# Fitting an antibody to the aromatic and charged face of an acylphosphatase

Exposed aromatic rings offer a binder plenty of surface to cover, but charged and polar groups between them need partners if they are buried. That was the problem posed by this site on a Lactobacillaceae acylphosphatase, spread over helices, loops and a strand.

Target sequence: MLNYLILVSGRVQGVGFRYFTWQLAKDAGLMGTVRNLDDGRVEIVAQGPAKALRQFLFSIKAGPSPYAKVTKVQVKEQNLADFSSFEITN

Starting antibody Fv: VH: EVQLVESGGGLVQPGGSLRLSCVASGFPLIYYQMNWVRQAPGKGLEWLSYIGQYTGKTYYADSVKGRFTISRDNAKNSMYLQMNSLRAEDTAVYYCVRKGFPANSDNDRFDPPSWGQGTLVTVSS VL: DIVMTQSPLSLPVTPGEPASISCRSSQSVLRNGNNFLDWYLQKPGQSPQLLIYLASNRASGVPDRFSGSGSGTDFTLKISRVEAEDVGVYYCMQSLEPLTFGQGTRLEIK

This is the structural model for those sequences.
């Protein structure tokens, strides 16, 4: 079990990014959150098995929405947290 | 323009096999949950299977699990349903369905759900 | 599985009069601020046609006499003035996974 803070830059807001990510995380069995940041980035917190996270991160880097263009992805490992689901928080 | 076109239906004997195809245009399949739904003559709609985004994780209704296999060919932008060990109760129109994704009111894009016209499968001796 | 229950199952209507169809889900379909509940019309011999998505939004090209309302577990489709072209079977569907459908409501002109 790992927890990643993922910060995504590019054309990633207003392009369905959060909802496509939410469905992708659900199918992968991951817990956490996704939200838009005021600076134009998308923040993802994703928690689950290392293999699922690696596949998820690959898909995020490729762009989970057909309308998005991801230009940069920053990843930081965090302590495990209590999640019961994967949610969009704003 | 989003379009889904099913093909491969026909008449088959019980115990036989058919492969259905769904060709998508106007969007890349890899981004979407894609579903098969069927409707027996005079009956309601029944969900059968979906294949998920990217990794293509698959899910099946109990009524078809072990007999039907959903798959995707991203290069051809096509989805398939391999149907084996067919039974009379599998007689139906089979629809390809793209799941919709909601927009929120501020910044996210909305993609409505989309359906094909369907392909008829008749299982009869 | 989320069970969808429609009522009535048969709905005879006089042209020009209103019609109303109820749909209930066994669990809430409200998630992330959206109700994952769609309405379809299947006209005779045709594939299902989307009318309403996310409980209350009319699909492109759908007349404004169709409206949807409700939240959580209880939803209603209303037709303010039924026309002859509205004949068919109406289905509600939840899209919070896996897809499940109501039994259908057959609307007919009496």
């Amino acid at each position: 079990m790992l927890n990643y803070l993922i910060l995504v830059s590019g054309r990633v807001q207003g392009v369905g990014f959060r909802y496509f990510t939410w469905q992708l995380a659900k199918d992968a069995g991951l817990m956490g959150t996704v939200r838009n940041l005021d600076d134009g980035r998308v923040e993802i917190v994703a928690q689950g098995p290392a293999k699922a996270l690696r596949q998820f991160l690959f898909s995020i880097k490729a762009g989970p929405s057909p309308y998005a263009k991801v230009t940069k992805v920053q990843v930081k490992e965090q302590n495990l947290a209590d999640f019961s689901s994967f949610e969009i928080t704003n | 323009e989003v379009q889904l076109v099913e093909s491969g239906g026909g008449l088959v004997q019980p115990g036989g096999s058919l492969r259905l195809s769904c060709v998508a245009s106007g969007f890349p399949l890899i981004y979407y949950q894609m579903n098969w739904v069927r409707q027996a003559p005079g009956k309601g709609l029944e969900w059968l299977s979906y294949i998920g985004q990217y990794t293509g994780k698959t899910y099946y209704a109990d009524s078809v699990k072990g007999r039907f296999t959903i798959s995707r060919d991203n290069a051809k932008n096509s989805m398939y349903l391999q149907m084996n060990s067919l039974r009379a109760e599998d007689t139906a129109v089979y629809y390809c369905v793209r799941k919709g994704f909601p927009a929120n009111s501020d910044n996210d894009r909305f993609d409505p759900p989309s359906w094909g016209q369907g392909t008829l499968v008749t299982v009869s001796s | 599985d989320i069970v969808m229950t429609q009522s009535p199952l048969s709905l005879p209507v006089t042209p020009g009069e209103p019609a109303s169809i109820s749909c209930r889900s066994s669990q809430s379909v409200l998630r992330n601020g959206n109700n994952f509940l769609d309405w379809y019309l299947q006209k005779p011999g045709q594939s299902p046609q989307l009318l309403i998505y996310l409980a209350s939004n009319r699909a492109s090209g759908v007349p404004d006499r169709f409206s949807g309302s409700g939240s959580g577990t209880d939803f209603t489709l209303k037709i303010s003035r039924v026309e002859a072209e509205d004949v068919g079977v109406y289905y509600c569907m939840q899209s919070l996974e896996p897809l499940t459908f109501g039994q259908g409501t057959r609307l007919e002109i009496k």

All structures and binding changes here are a model's predictions, not experimental observations. HC and LC mark the antibody's heavy and light chains, each numbered sequentially rather than by an antibody convention. Each trial mutated the best design so far, called the reference, and was compared with it.

## HC Ser32 and Ser108

With serine in place of both HC Tyr32 and HC Asp108, computed binding went down sharply. The tyrosine had rested on the target's Phe20 and Pro66 and hydrogen-bonded to Tyr67, while the aspartate had paired with target Arg18. Serine offers neither a ring nor a charge, but the mutant could not be placed reliably, so the cause stayed uncertain.

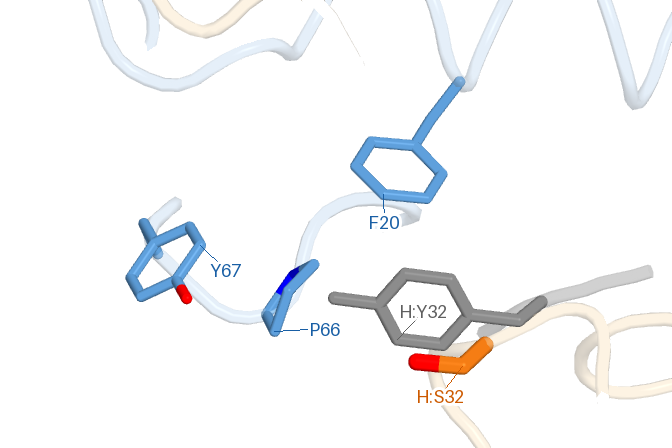
Serine in place of HC Tyr32 near target Phe20, Pro66 and Tyr67, with the old side chain gray, the new one orange and the target blue. The close-ups each come from a single predicted structure, whose polar contacts are dashed; a bond that most other predictions lack is treated as absent in the text.

## HC Pro31 and Arg57

Proline in place of HC Tyr31, with arginine in place of HC Lys57, ranked far lower. The tyrosine had covered the target loop from Pro64 to Pro66, whereas the lysine had only grazed target Asp27. Losing the ring or constraining the backbone may have hurt, though no dependable structure emerged to check this.

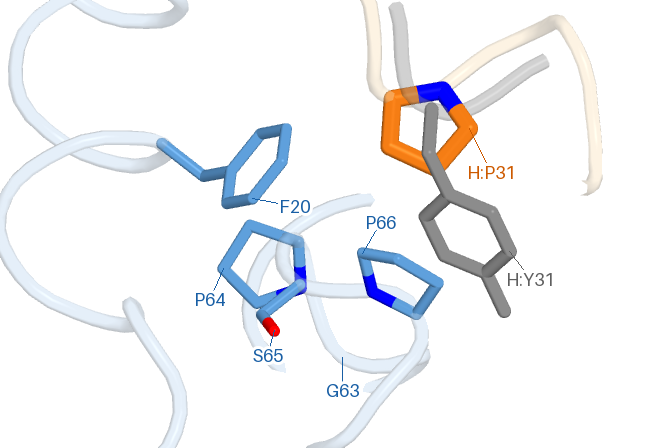
Proline in place of HC Tyr31 beside target Pro64, Ser65 and Pro66.

## HC Leu109 and LC His32

Leucine in place of HC Arg109 and histidine in place of LC Asn32 improved predicted binding. The histidine kept asparagine's hold on target Ile88, added packing against Trp22 and Glu87, and hydrogen-bonded to Glu87 and, through its backbone, Tyr19. A polar ring plausibly suited this mixed patch. The leucine gave up arginine's contacts with target Val15 and Tyr67, while HC Phe110 gained packing on Val15 and Gly16. The pair entered the reference together, their contributions unresolved.

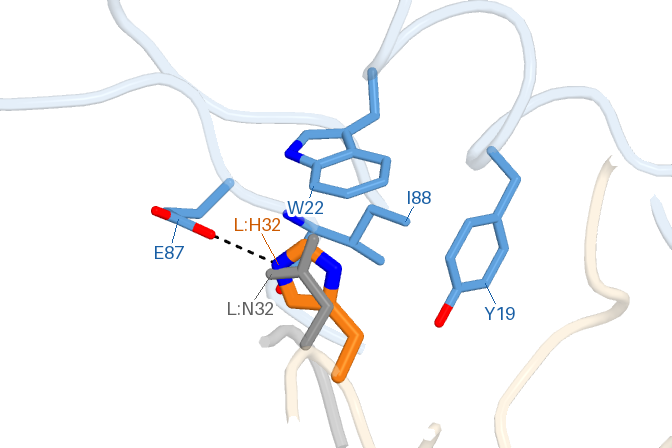
Histidine in place of LC Asn32 among target Tyr19, Trp22, Glu87 and Ile88.

## HC Asn101 and LC Ala36

Asparagine in place of HC Phe101 and alanine in place of LC Phe36 were predicted to destabilize the complex greatly. The HC ring had lain against target Tyr19, Phe20 and Gln23, and the LC ring against Trp22. Smaller side chains probably left these aromatics poorly covered, although the mutant's position was too uncertain to tell.

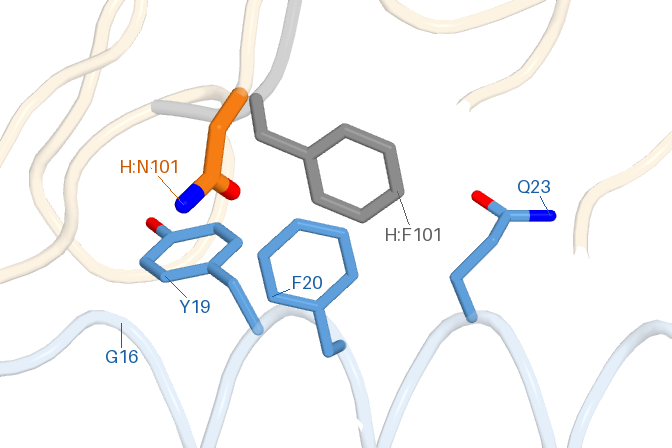
Asparagine in place of HC Phe101 near target Tyr19, Phe20 and Gln23.

## HC Leu101 and LC Ile34

Predicted binding was much reduced by leucine in place of HC Phe101 and isoleucine in place of LC Asn34. Leucine still reached target Phe20, but traded Tyr19 and Gln23 for Pro66 and Tyr67. Isoleucine touched target Tyr19 without supplying asparagine's hydrogen bond, and HC Lys99 lost its bond to target Gln23. Hydrophobicity alone seemed insufficient here.

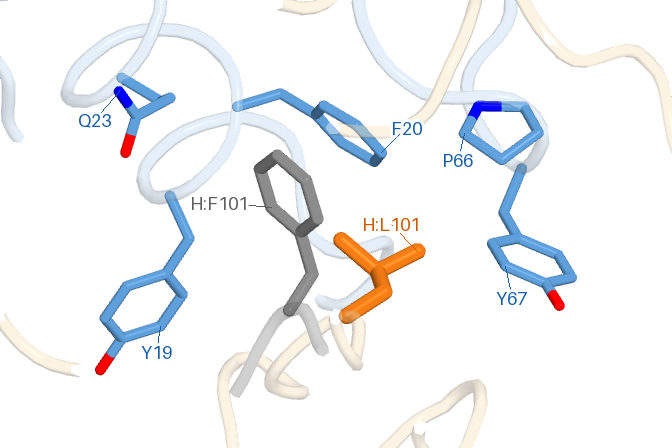
Leucine in place of HC Phe101 with target Tyr19, Phe20, Gln23, Pro66 and Tyr67.

## HC Arg32 and Leu110

This trial put arginine in place of HC Tyr32 and leucine in place of HC Phe110, and computed binding went far down. Arginine found no lasting contact where tyrosine had covered target Phe20 and Pro66. Leucine merely brushed target Val15, whereas phenylalanine had spanned Val15, Gly16 and Tyr67. Both sites may need a broad, flat side chain.

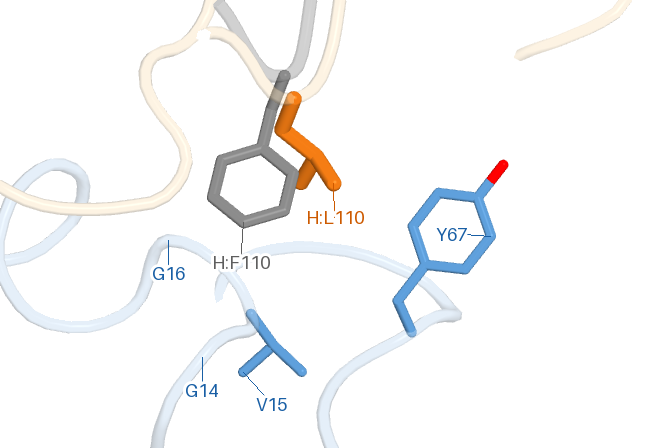
Leucine in place of HC Phe110 near target Val15, Gly16 and Tyr67.

## HC Val103 and Asp104

Valine in place of HC Ala103 and aspartate in place of HC Asn104 were together predicted to be helpful. Asparagine had hydrogen-bonded to target Arg18; the similarly shaped but negative aspartate formed a salt bridge with it. Valine made no consistent contact in this trial, making the charge pair the likelier explanation. Both mutations joined the reference.

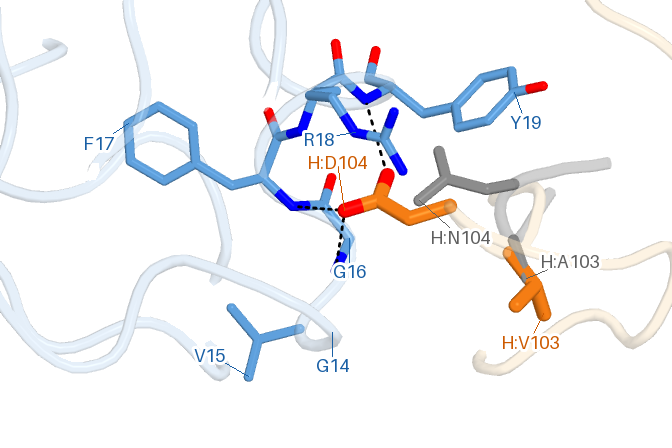
Aspartate in place of HC Asn104 and valine in place of HC Ala103 beside target Gly14 through Tyr19.

## HC Ser102

Serine in place of HC Pro102 was predicted to be very harmful. Proline had packed against target Tyr19, which serine scarcely reached. Hydrogen bonds from HC Gln53 and LC His32 also disappeared, and new contacts elsewhere did not compensate. Proline's ring may have both covered the tyrosine and shaped the antibody loop.

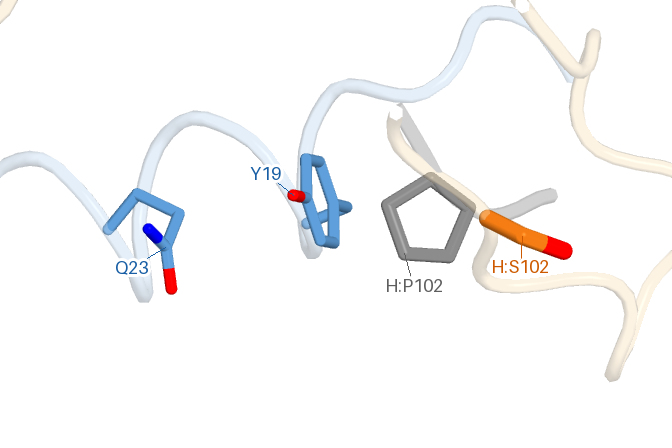
Serine in place of HC Pro102 near target Tyr19 and Gln23.

## HC Gly111

With glycine in place of HC Asp111, the design ranked lower. Aspartate had packed against and hydrogen-bonded to target Tyr67, and glycine did neither. HC Tyr32 and HC Phe101 picked up contacts with that tyrosine, perhaps softening the loss.

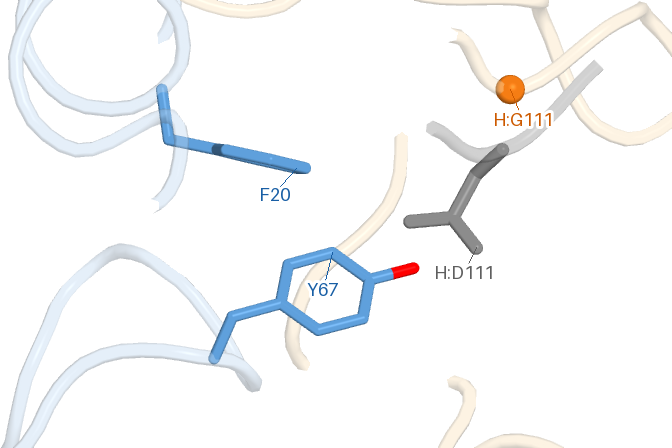
Glycine in place of HC Asp111 near target Phe20 and Tyr67.

## HC Asn104 and LC Phe96

Asparagine in place of HC Asp104, with phenylalanine in place of LC Leu96, strongly reduced predicted binding. The salt bridge to target Arg18 vanished, despite new contacts from HC Val103 nearby. Phenylalanine simply reproduced leucine's contacts with target Trp22 and Lys26. This again pointed to the charge, though the larger ring could have contributed.

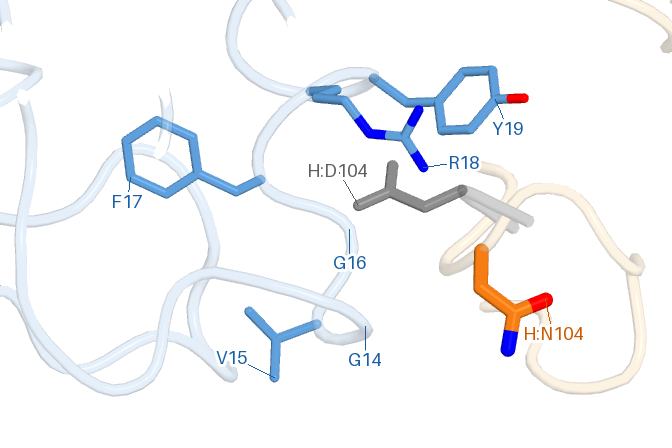
Asparagine in place of HC Asp104 beside target Gly14 through Tyr19.

## HC Tyr55

Tyrosine in place of HC Thr55 was predicted to stabilize the complex. Threonine had reached only target Gln55, while tyrosine kept that contact and extended to Phe58 on the same helix. The added aromatic packing probably explained the gain, and this design became the reference.

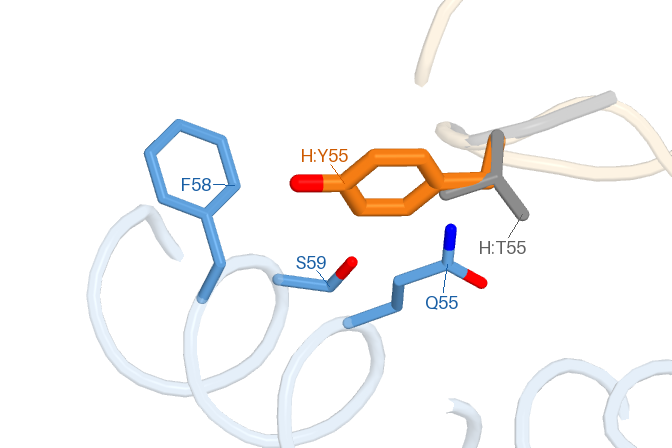
Tyrosine in place of HC Thr55 with target Gln55, Phe58 and Ser59.

## HC Gly102 and LC Lys31

Computed binding went down with glycine in place of HC Pro102 and lysine in place of LC Arg31. Lysine preserved arginine's packing on target Trp22 and its salt bridge with Glu87. Glycine, like serine earlier, nearly lost touch with target Tyr19, so the missing proline was the stronger suspect.

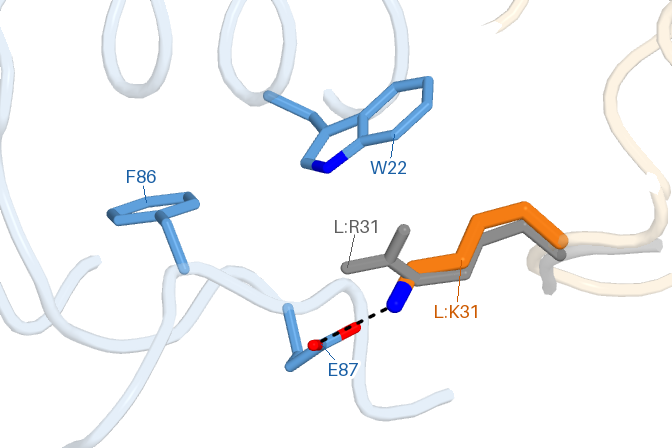
Lysine in place of LC Arg31 near target Trp22, Phe86 and Glu87.

## HC Met55 and LC Tyr31

Methionine in place of HC Tyr55 and tyrosine in place of LC Arg31 left predicted binding about unchanged. Methionine exchanged target Phe58 for Leu24 and Ala28. The new tyrosine replaced the salt bridge with packing and hydrogen bonds to target Trp22, Glu87 and Ile88, largely taking over from LC His32. Gains and losses may have cancelled, and the reference stood.

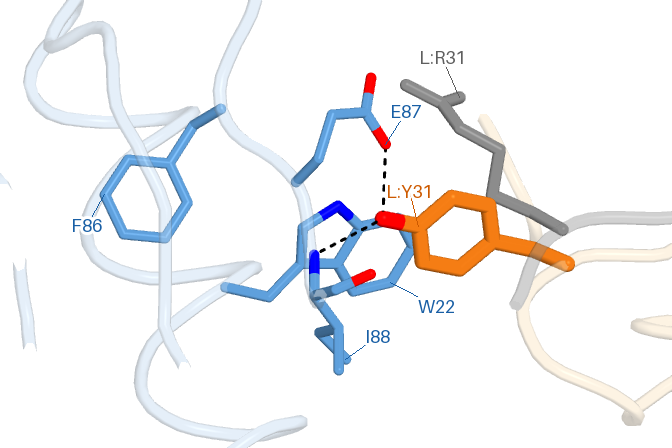
Tyrosine in place of LC Arg31 with target Trp22, Glu87 and Ile88.

## HC His53

Histidine in place of HC Gln53 ranked much lower. Glutamine had hydrogen-bonded to the target backbone at Phe20 and Leu24, but histidine kept only the Phe20 bond. HC Tyr50 also lost its bond to target Asp27. The stiffer ring apparently fitted this helix less well than a flexible amide.

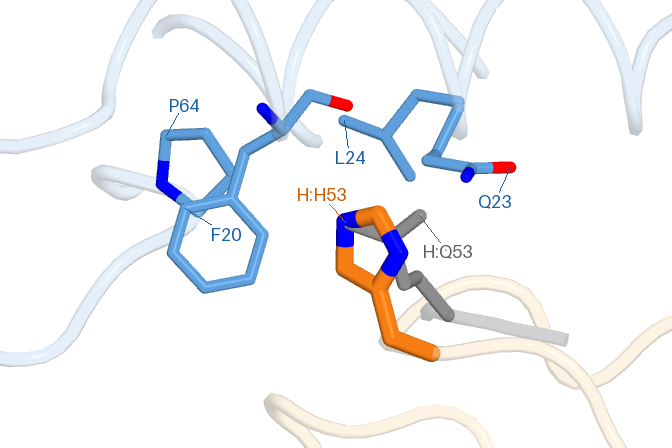
Histidine in place of HC Gln53 near target Phe20, Gln23 and Leu24.

## HC Leu53 and Ser99

With leucine in place of HC Gln53 and serine in place of HC Lys99, predicted binding was heavily reduced. Leucine packed against the target helix but could not hydrogen-bond to its backbone, and serine lost lysine's bond to target Gln23. As with histidine, packing seemed a poor substitute for these polar links.

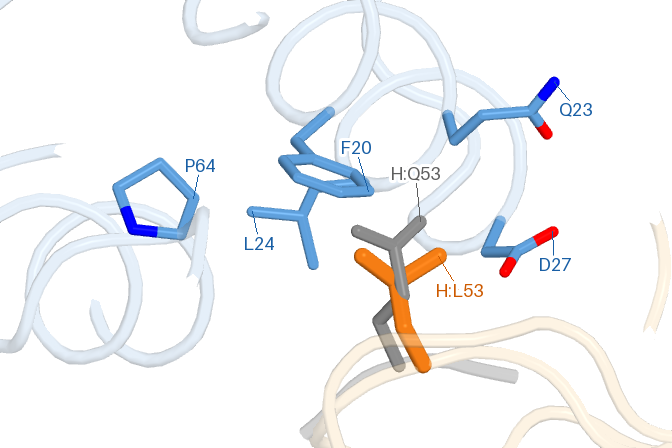
Leucine in place of HC Gln53 near target Phe20, Gln23, Leu24 and Asp27.

## The resulting design and the target's preferences

The best design carried HC Tyr55, Val103, Asp104 and Leu109, plus LC His32. It ranked far higher than the start, with a confidently modelled interface.

Final sequence: VH: EVQLVESGGGLVQPGGSLRLSCVASGFPLIYYQMNWVRQAPGKGLEWLSYIGQYYGKTYYADSVKGRFTISRDNAKNSMYLQMNSLRAEDTAVYYCVRKGFPVDSDNDLFDPPSWGQGTLVTVSS VL: DIVMTQSPLSLPVTPGEPASISCRSSQSVLRHGNNFLDWYLQKPGQSPQLLIYLASNRASGVPDRFSGSGSGTDFTLKISRVEAEDVGVYYCMQSLEPLTFGQGTRLEIK

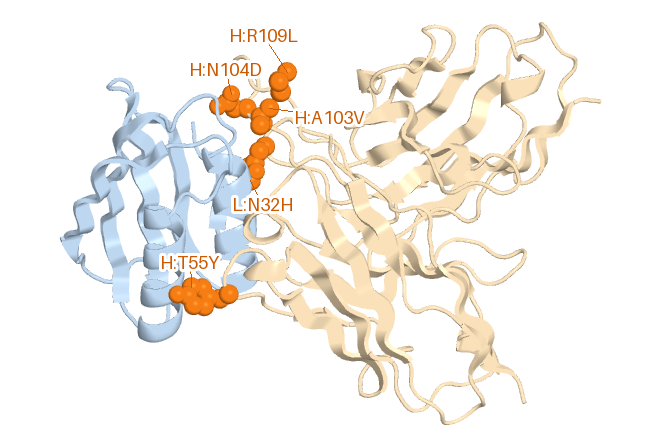
The final complex, with the target pale blue, the antibody pale orange and side chains differing from the start as orange spheres.

The predictions favored covering the target's rings with rings: HC Pro102 on Tyr19, HC Tyr55 on Phe58 and, on evidence from paired mutations, HC Phe101 on Tyr19 and Phe20, HC Tyr31 and Tyr32 around Pro66, and LC Phe36 on Trp22. Position HC 55 also accepted methionine in one pairing.

Between these, they favored well-matched polar partners: HC Gln53 for the helix backbone, HC Asp111 for Tyr67 and, probably, HC Asp104 for Arg18 and LC His32 for Glu87 and Ile88. They argued against shrinking the interface rings, removing HC Pro102, neutralizing the partner of target Arg18, or trading hydrogen bonds for hydrophobic bulk.